Scientist: The target is an FG-GAP repeat-containing protein from Bacteroidota: MRPFLLIIFLVTLIAGHSQTPTLPTWFSDAIKSKGLDKKYDISSFLKPSFLQADFSGDATQDIAVLVIEKGTKRKGILLIHGRTREHFLFGAGTAFGSGDKDFKWADKWKIYTKKTAYETQFDKESGDILGSKEIKLARPGIIIEDYEDGAALAGGIIYWNGKKYIWIHQGE

The starting design is a 71-residue minibinder: MIRVERVVVKPNKNRGYYFLIVHLDVDGREIILSLVLYLDESGSLTLIYIMVTDPEKDDPIIYWVREVLFR

Here is the predicted structure of the unmutated complex.
């Protein structure tokens, strides 16, 4: 009995490990029903091609994909909340934080799971770097960063504060 | 043993700010520093912060400094 259970478990792990994750059908359906496929192309300009987590904190998985705005080719992120089907654009023609309308500067992205972030503070008039501010996080975010020569230089955390997504500036 | 493998300087998008990208070998591991420097009009150079990138780890770490290196 035990040897067969171990073999089945090992085969399951190997098979599961070899599979590439795919977008859930609810996400593709939502894009189509919202007409978002007429404005945006799903892209793989970063890896992984999509992120899945409870970004909104409502115990339902949410999905973010990389998109390119049709016509302009501006890069960004499309995020859809799994429970409400509410969607959000970051870049791809919609200005968001210091990423602005085109996230072409981005080299890496991933789920940010730490419970604390340190937001870079700037003087709005001079642009001087003033320091950092500690922000406690209750939910995962998306960190997206610019790299040069293997060095992380700058980026932001896209984070749901309970009412809206905010940009928590990283580095500079 | 820590060795400096490569140093690159490039302008930051903020006026008077620069990145100094330092590639280190730390006991055979590659560690990459991005130092953000501010050069004021008097020629005084201030180190604002160091961002540490360890390619074997997921998250860069920022150390805030704000120390004058050269007057």
């Amino acid at each position: 009995m035990r040897p067969f259970l171990l073999i089945i478990f090992l085969v399951t792990l190997i098979a599961g490990h070899s599979q590439t994750p795919t977008l859930p059908t609810w996400f593709s359906d939502a894009i189509k029903s919202k007409g978002l496929d007429k404005k945006y192309d799903i892209s793989s300009f970063l890896k992984p091609s999509f992120l899945q987590a409870d970004f909104s904190g409502d115990a339902t998985q949410d999905i973010a994909v990389l998109v390119i705005e049709k016509g302009t080719k501006r890069k960004g992120i499309l995020l859809i909340h799994g429970r409400t089907r509410e969607h959000f654009l970051f870049g791809a023609g919609t200005a968001f934080g210091s990423g602005d309308k085109d996230f072409k500067w981005a080299d890496k992205w991933k789920i940010y799971t730490k419970k604390t972030a340190y937001e870079t503070q700037f003087d709005k008039e001079s642009g001087d770097i003033l320091g950092s501010k500690e922000i406690k996080l209750a939910r995962p975010g998306i960190i997206i960063e610019d790299y040069e020569d293997g060095a992380a230089l700058a980026g932001g955390i896209i984070y749901w504060n309970g009412k809206k997504y905010i940009w928590i500036h990283q580095g500079e | 043993m820590i060795r400096v493998e490569r140093v690159v300087v490039k302008p930051n998008k903020n006026r008077g700010y620069y990145f100094l990208i330092v590639h280190l070998d730390v006991d055979g591991r590659e560690i990459i520093l991005s130092l953000v420097l501010y050069l004021d009009e008097s020629g005084s150079l201030t180190l604002i912060y160091i961002m540490v990138t360890d390619p074997e780890k997921d998250d860069p770490i920022i150390y805030w400094v704000r120390e004058v290196l050269f007057r």

What does the site look like?

Colleague: All structures and outcomes here are computed predictions, with nothing measured. The target offers an acidic patch at E148 and D149, a nonpolar stretch from A151 to L153, a segment around I129, lysines K110 and K114, and the chain's end at E172. The binder meets these mainly with its strands. Each candidate is compared with the baseline, the best design so far.

Scientist: Does D to Q at binder position 59 make a stronger binder?

Colleague: No, it is predicted to be about equivalent, so the baseline stays. Binder D59 forms salt bridges with target K110 and K114, whereas glutamine rests against target Y112 and K114. The new packing may offset the lost charge pairing.

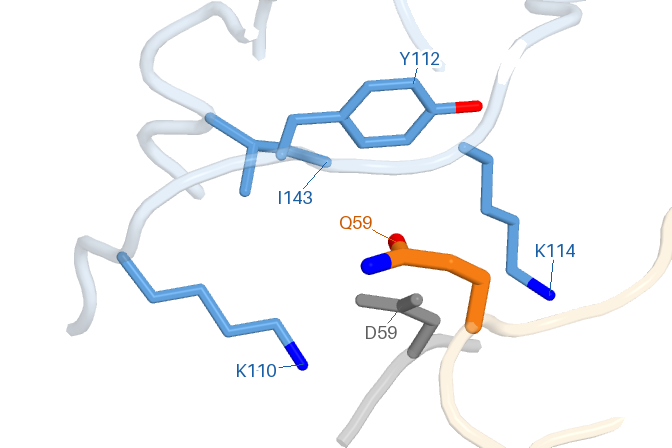
D to Q at position 59, with the old side chain gray, the new one orange, and target K110, Y112, K114 and I143 blue. Only one of the repeated predictions is pictured each time, with dashes for its possible hydrogen bonds; only those that persist from model to model count as bonds in the text.

Scientist: Would you expect N to S at position 12 to help engagement?

Colleague: Yes, it should help, and the edit is kept. In this binder loop, asparagine hydrogen-bonds to the backbone of target E172. Serine also bonds to E172, while binder K13 loses its salt bridge to that residue. The smaller side chain may fit the chain's end better, though the contacts don't clearly explain the gain.

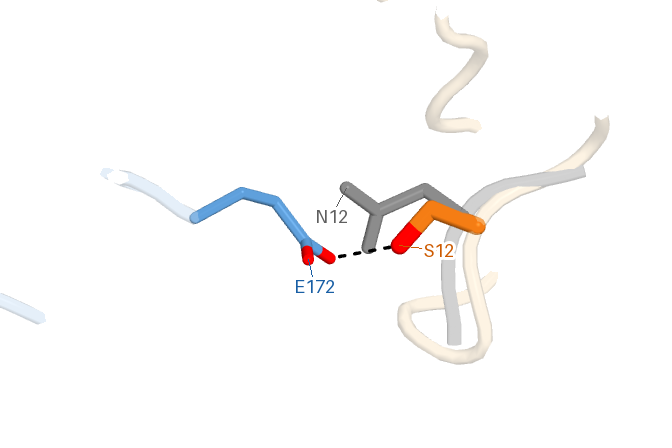
N to S at position 12, beside target E172.

Scientist: Rate F to P at position 19 with I to E at position 61: helps, hurts or neutral?

Colleague: It helps in the prediction, and both edits carry forward. On binder strand 2, proline gives up phenylalanine's packing against target L153 and only grazes target E172. On strand 5, glutamate forms a salt bridge with target K114, where isoleucine has no steady partner. Binder K10 and K13 also gain bridges to target D149 and E148, respectively, although binder S12 loses its hydrogen bond. Better charge pairing may outweigh the losses, but neither edit can be credited alone.

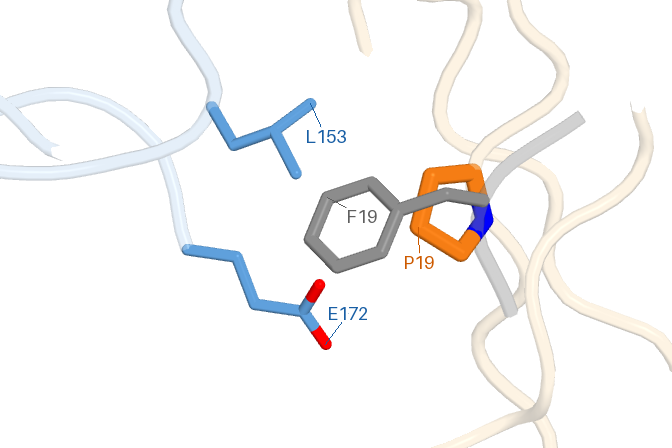
F to P at position 19, with target L153 and E172.

Scientist: Might N to V at position 14 bind more poorly, or better?

Colleague: Poorer binding is expected, so asparagine stays. It hydrogen-bonds from the binder's loop to the backbone of target G127, while valine merely brushes target G127 and D128. The bridge from binder K13 to target E148 also goes. This spot probably suits a side chain that can donate a hydrogen bond.

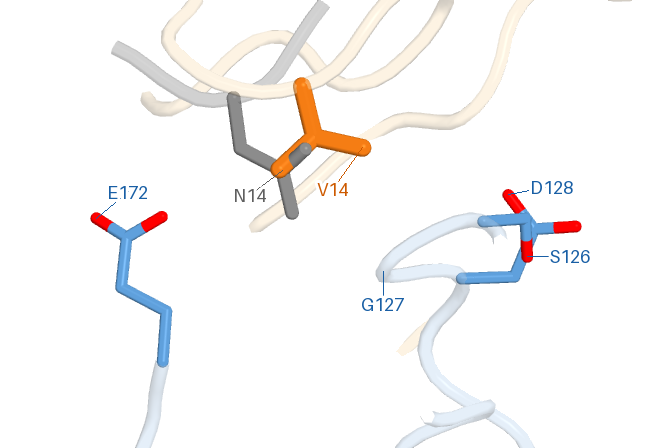
N to V at position 14, with target S126, G127, D128 and E172.

Scientist: Is M to I at position 51 with W to N at position 64 good or bad news?

Colleague: Bad news: predicted binding suffers greatly, and the pair is dropped. In the baseline, binder M51 on strand 4 touches target A152, and binder W64 on strand 5 covers target T120, I129, G131 and S132. The candidate cannot be placed reliably, so its contacts are unknown. Lost packing is plausible, but the blame cannot be divided.

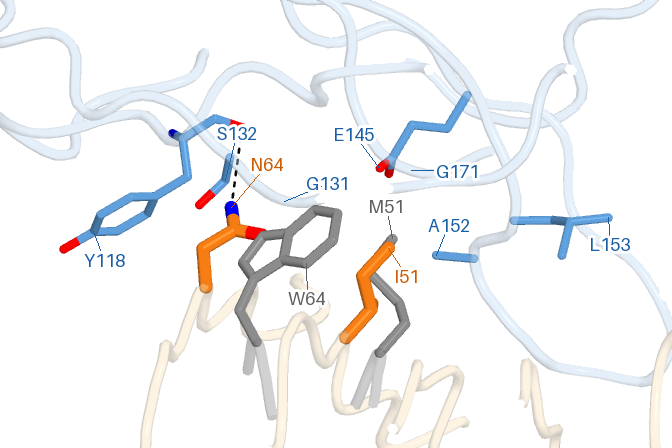
M to I at position 51 and W to N at position 64, with target residues including G131, S132, A152 and L153.

Scientist: How does Y to F at position 49 compare with the baseline in affinity?

Colleague: Its predicted affinity falls far short, so tyrosine stays. Binder Y49, on strand 4, lies against target G171 and hydrogen-bonds to the backbone of target E172. Phenylalanine still packs there but lacks the hydroxyl, suggesting that this bond is an important anchor. Binder K10, K13 and D58 also lose salt bridges.

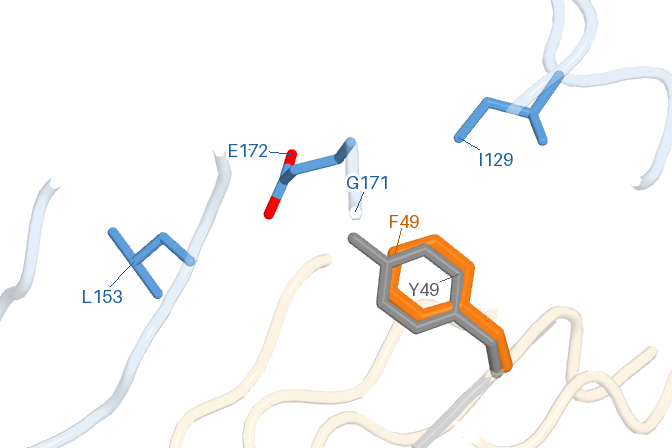
Y to F at position 49, with target I129, L153, G171 and E172.

Scientist: Is the candidate with I to N at position 62 a stronger binder?

Colleague: No, it is predicted to be much weaker and is set aside. Binder I62, on strand 5, only skims target G171. Asparagine gains a hydrogen bond to target Q170, but binder Y49 loses its bond to target E172, and binder K10 and K13 lose bridges to the acidic patch. The new polar contact may come at the cost of a better arrangement nearby.

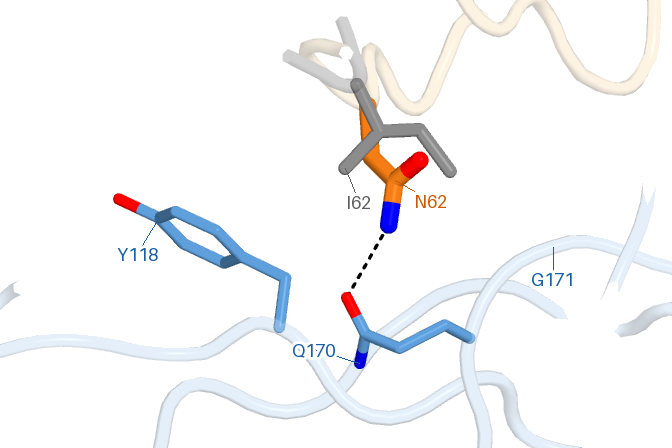
I to N at position 62, with target Y118, Q170 and G171.

Scientist: Would you expect W to S at position 64 to help engagement?

Colleague: No, it should hinder it severely, so tryptophan remains. Serine hydrogen-bonds to target S132 but cannot reproduce the broad ring's packing across target T120, I129, G131 and S132. This edit comes alone, so it points more directly to a need for bulk here.

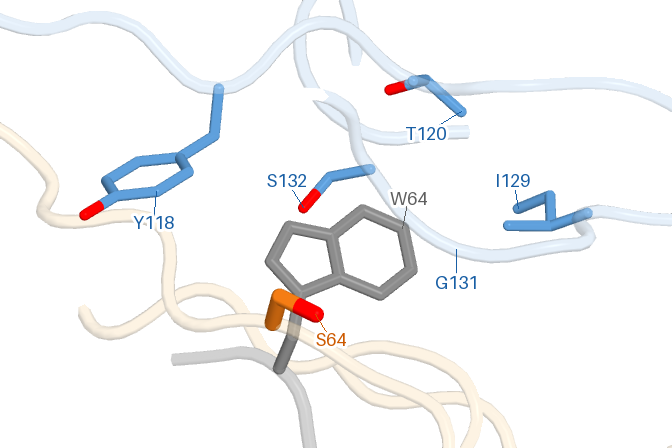
W to S at position 64, with target Y118, T120, I129, G131 and S132.

Scientist: How do you rate K to M at position 13 with R to V at position 66?

Colleague: The pair hurts predicted binding badly and is not kept. Binder K13 pairs with target E148, and binder R66, on strand 6, hydrogen-bonds to the backbone of target I129. Both replacements are nonpolar and unsuited to those roles. No dependable bound arrangement emerges, and either edit could be responsible.

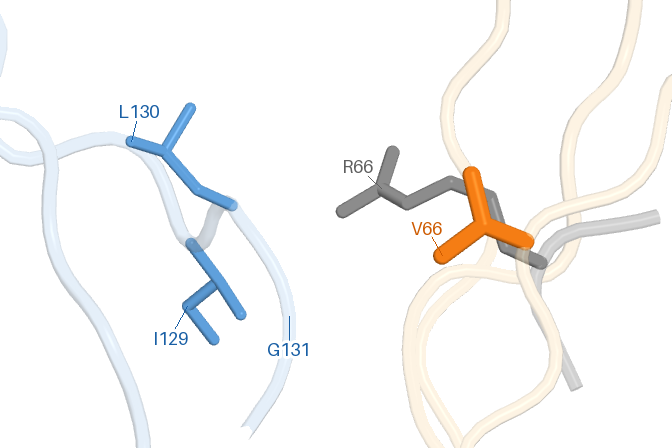
R to V at position 66, with target I129, L130 and G131.

Scientist: Might Y to L at position 17 bind better, or more poorly?

Colleague: Far poorer binding is expected, and the baseline holds. Binder Y17, on strand 2, sits against target D128 and I129 and hydrogen-bonds to the latter's backbone. Leucine hardly reaches D128, and binder K10 and K13 again lose salt bridges. Tyrosine's reach and hydroxyl may both matter.

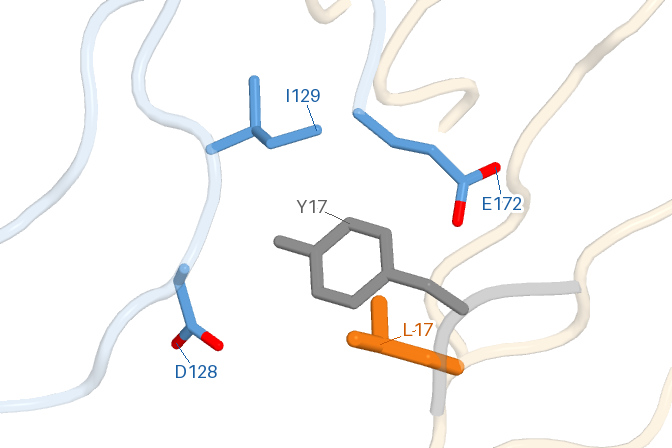
Y to L at position 17, with target D128, I129 and E172.

Scientist: What's the news on K to L at position 10 with I to K at position 21?

Colleague: Computed binding suffers heavily, so neither is kept. Binder K10, on strand 1, bridges to target E148 and D149, while binder I21, on strand 2, packs against those residues and target A151. The candidate's placement is too uncertain to read contacts from. A lysine at 21 apparently cannot make up for the lost charge and packing, though the two effects aren't separated.

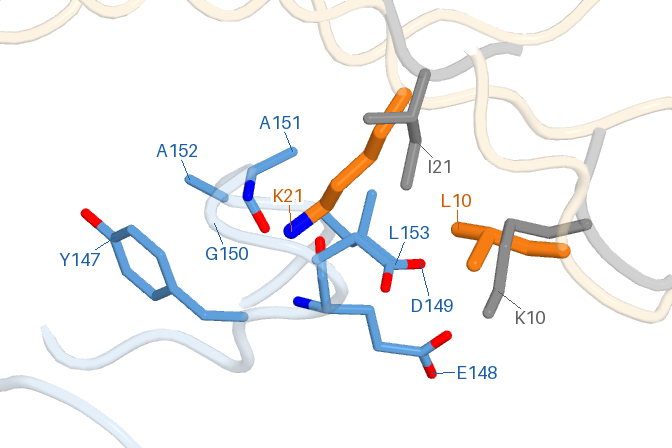
K to L at position 10 and I to K at position 21, overlaid on the baseline's pose, with target Y147 through L153.

Scientist: How does N to R at position 14 compare in affinity?

Colleague: It is predicted to outperform the baseline, and replaces it. Arginine keeps the hydrogen bond to the backbone of target G127, adds packing against target F122 and I129, and forms a salt bridge with target E172. Binder K13 loses its bridge and binder I48 its contact with target I129. Unlike valine, arginine seems to preserve asparagine's role while adding reach and a useful charge.

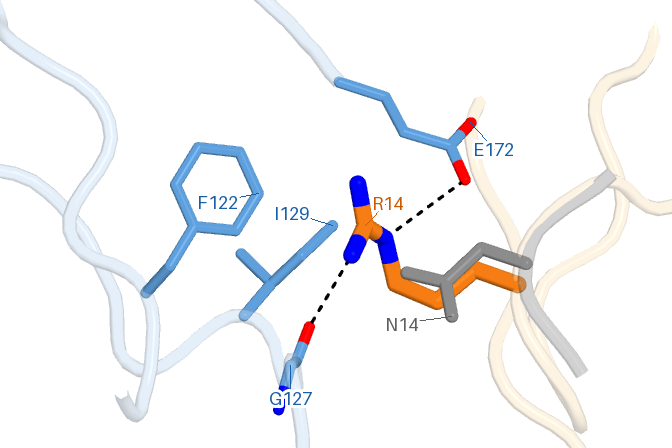
N to R at position 14, with target F122, G127, I129 and E172.

Scientist: Does Y to Q at position 49 give a stronger binder?

Colleague: No, a far weaker one is predicted, with no trustworthy pose, so tyrosine stays. Glutamine can form hydrogen bonds but lacks the ring that rests on target G171. Taken with the phenylalanine result, this suggests the position needs both the ring and the hydroxyl it presents to target E172.

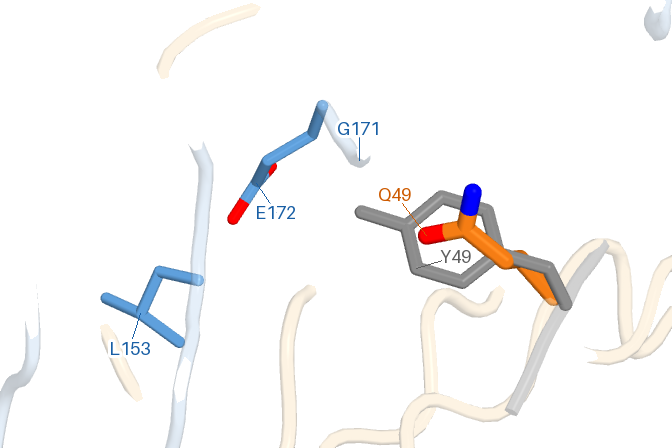
Y to Q at position 49, with target L153, G171 and E172.

Scientist: Would you expect P to V at position 60 to help engagement?

Colleague: Yes, it should help, and it joins the baseline. Both residues, on binder strand 5, touch target A152 and hydrogen-bond through their backbone to target K114. The salt bridge to target K110 shifts from binder D59 to D58. Valine generally suits strands better than proline, which may matter, since the contacts alone explain little.

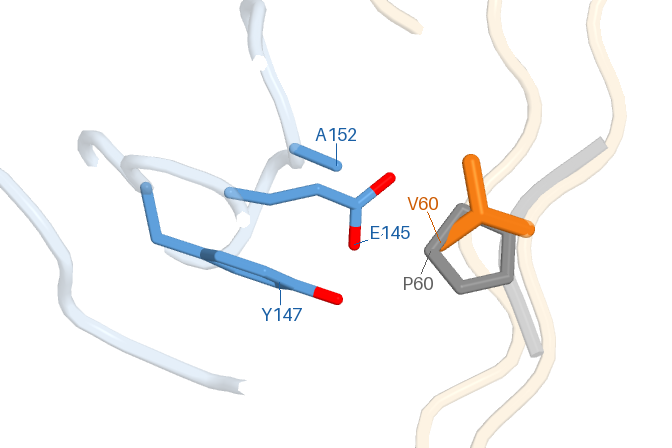
P to V at position 60, with target E145, Y147 and A152.

Scientist: Rate H to R at position 23 with S to R at position 44.

Colleague: About neutral in the prediction, so the baseline is unchanged. Binder H23, on strand 2, packs against target D149 and bonds to its backbone, whereas arginine makes only glancing contact. Binder position 44, on strand 4, has no lasting target contact either way. The added charges find no salt bridge, and the contacts don't explain why losing the histidine costs so little.

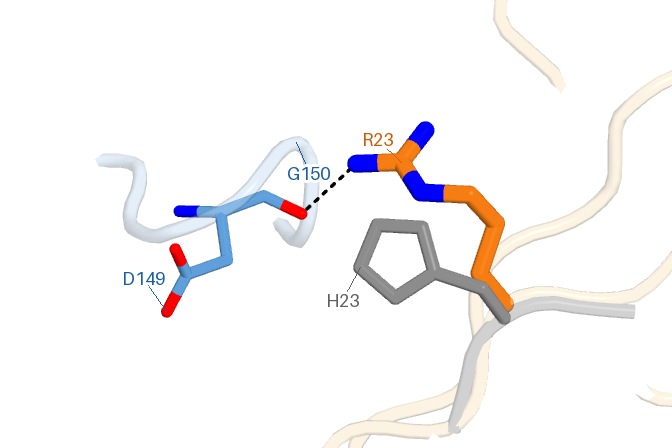
H to R at position 23, with target D149 and G150.

Scientist: Which design is best overall?

Colleague: The one carrying N to S at position 12, N to R at 14, F to P at 19, P to V at 60 and I to E at 61. It is predicted to bind far better than the start, with a confidently modelled interface.

Its sequence is: MIRVERVVVKPSKRRGYYPLIVHLDVDGREIILSLVLYLDESGSLTLIYIMVTDPEKDDVEIYWVREVLFR

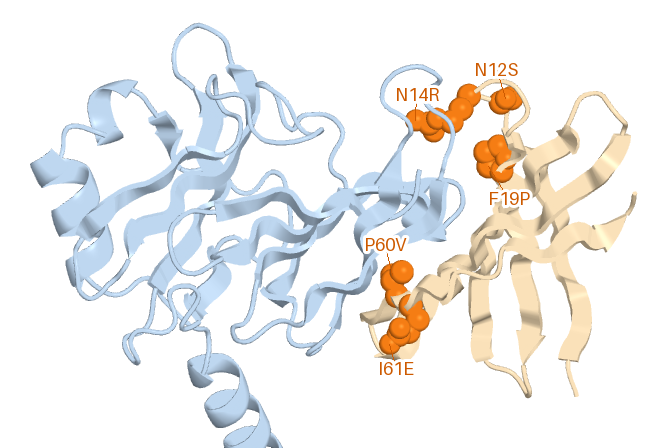
The final complex, with the target pale blue, the binder pale orange, and side chains that differ from the start as orange spheres.

Scientist: What does this target want from a binder?

Colleague: The predictions favor aromatic anchors on the binder: Y17 bonding to the backbone of target I129, Y49 to that of target E172, and W64 spread over the surface around target G131. They also favor charges with partners, namely binder K10 at target E148 and D149, a long, hydrogen-bonding R14 reaching target G127 and E172, and acidic residues on strand 5 facing the target's lysines, although binder D59 tolerates glutamine. Serine is preferred at binder position 12 and valine at 60. The support for binder K10, K13, P19, I21, M51, E61 and R66 is less direct, since they change only in paired edits.

The predictions argue against shrinking those aromatic anchors, removing the hydroxyl at binder position 49, or placing valine at 14 or asparagine at 62. An added hydrogen bond or charge is not enough by itself, and has to be weighed against the contacts it displaces.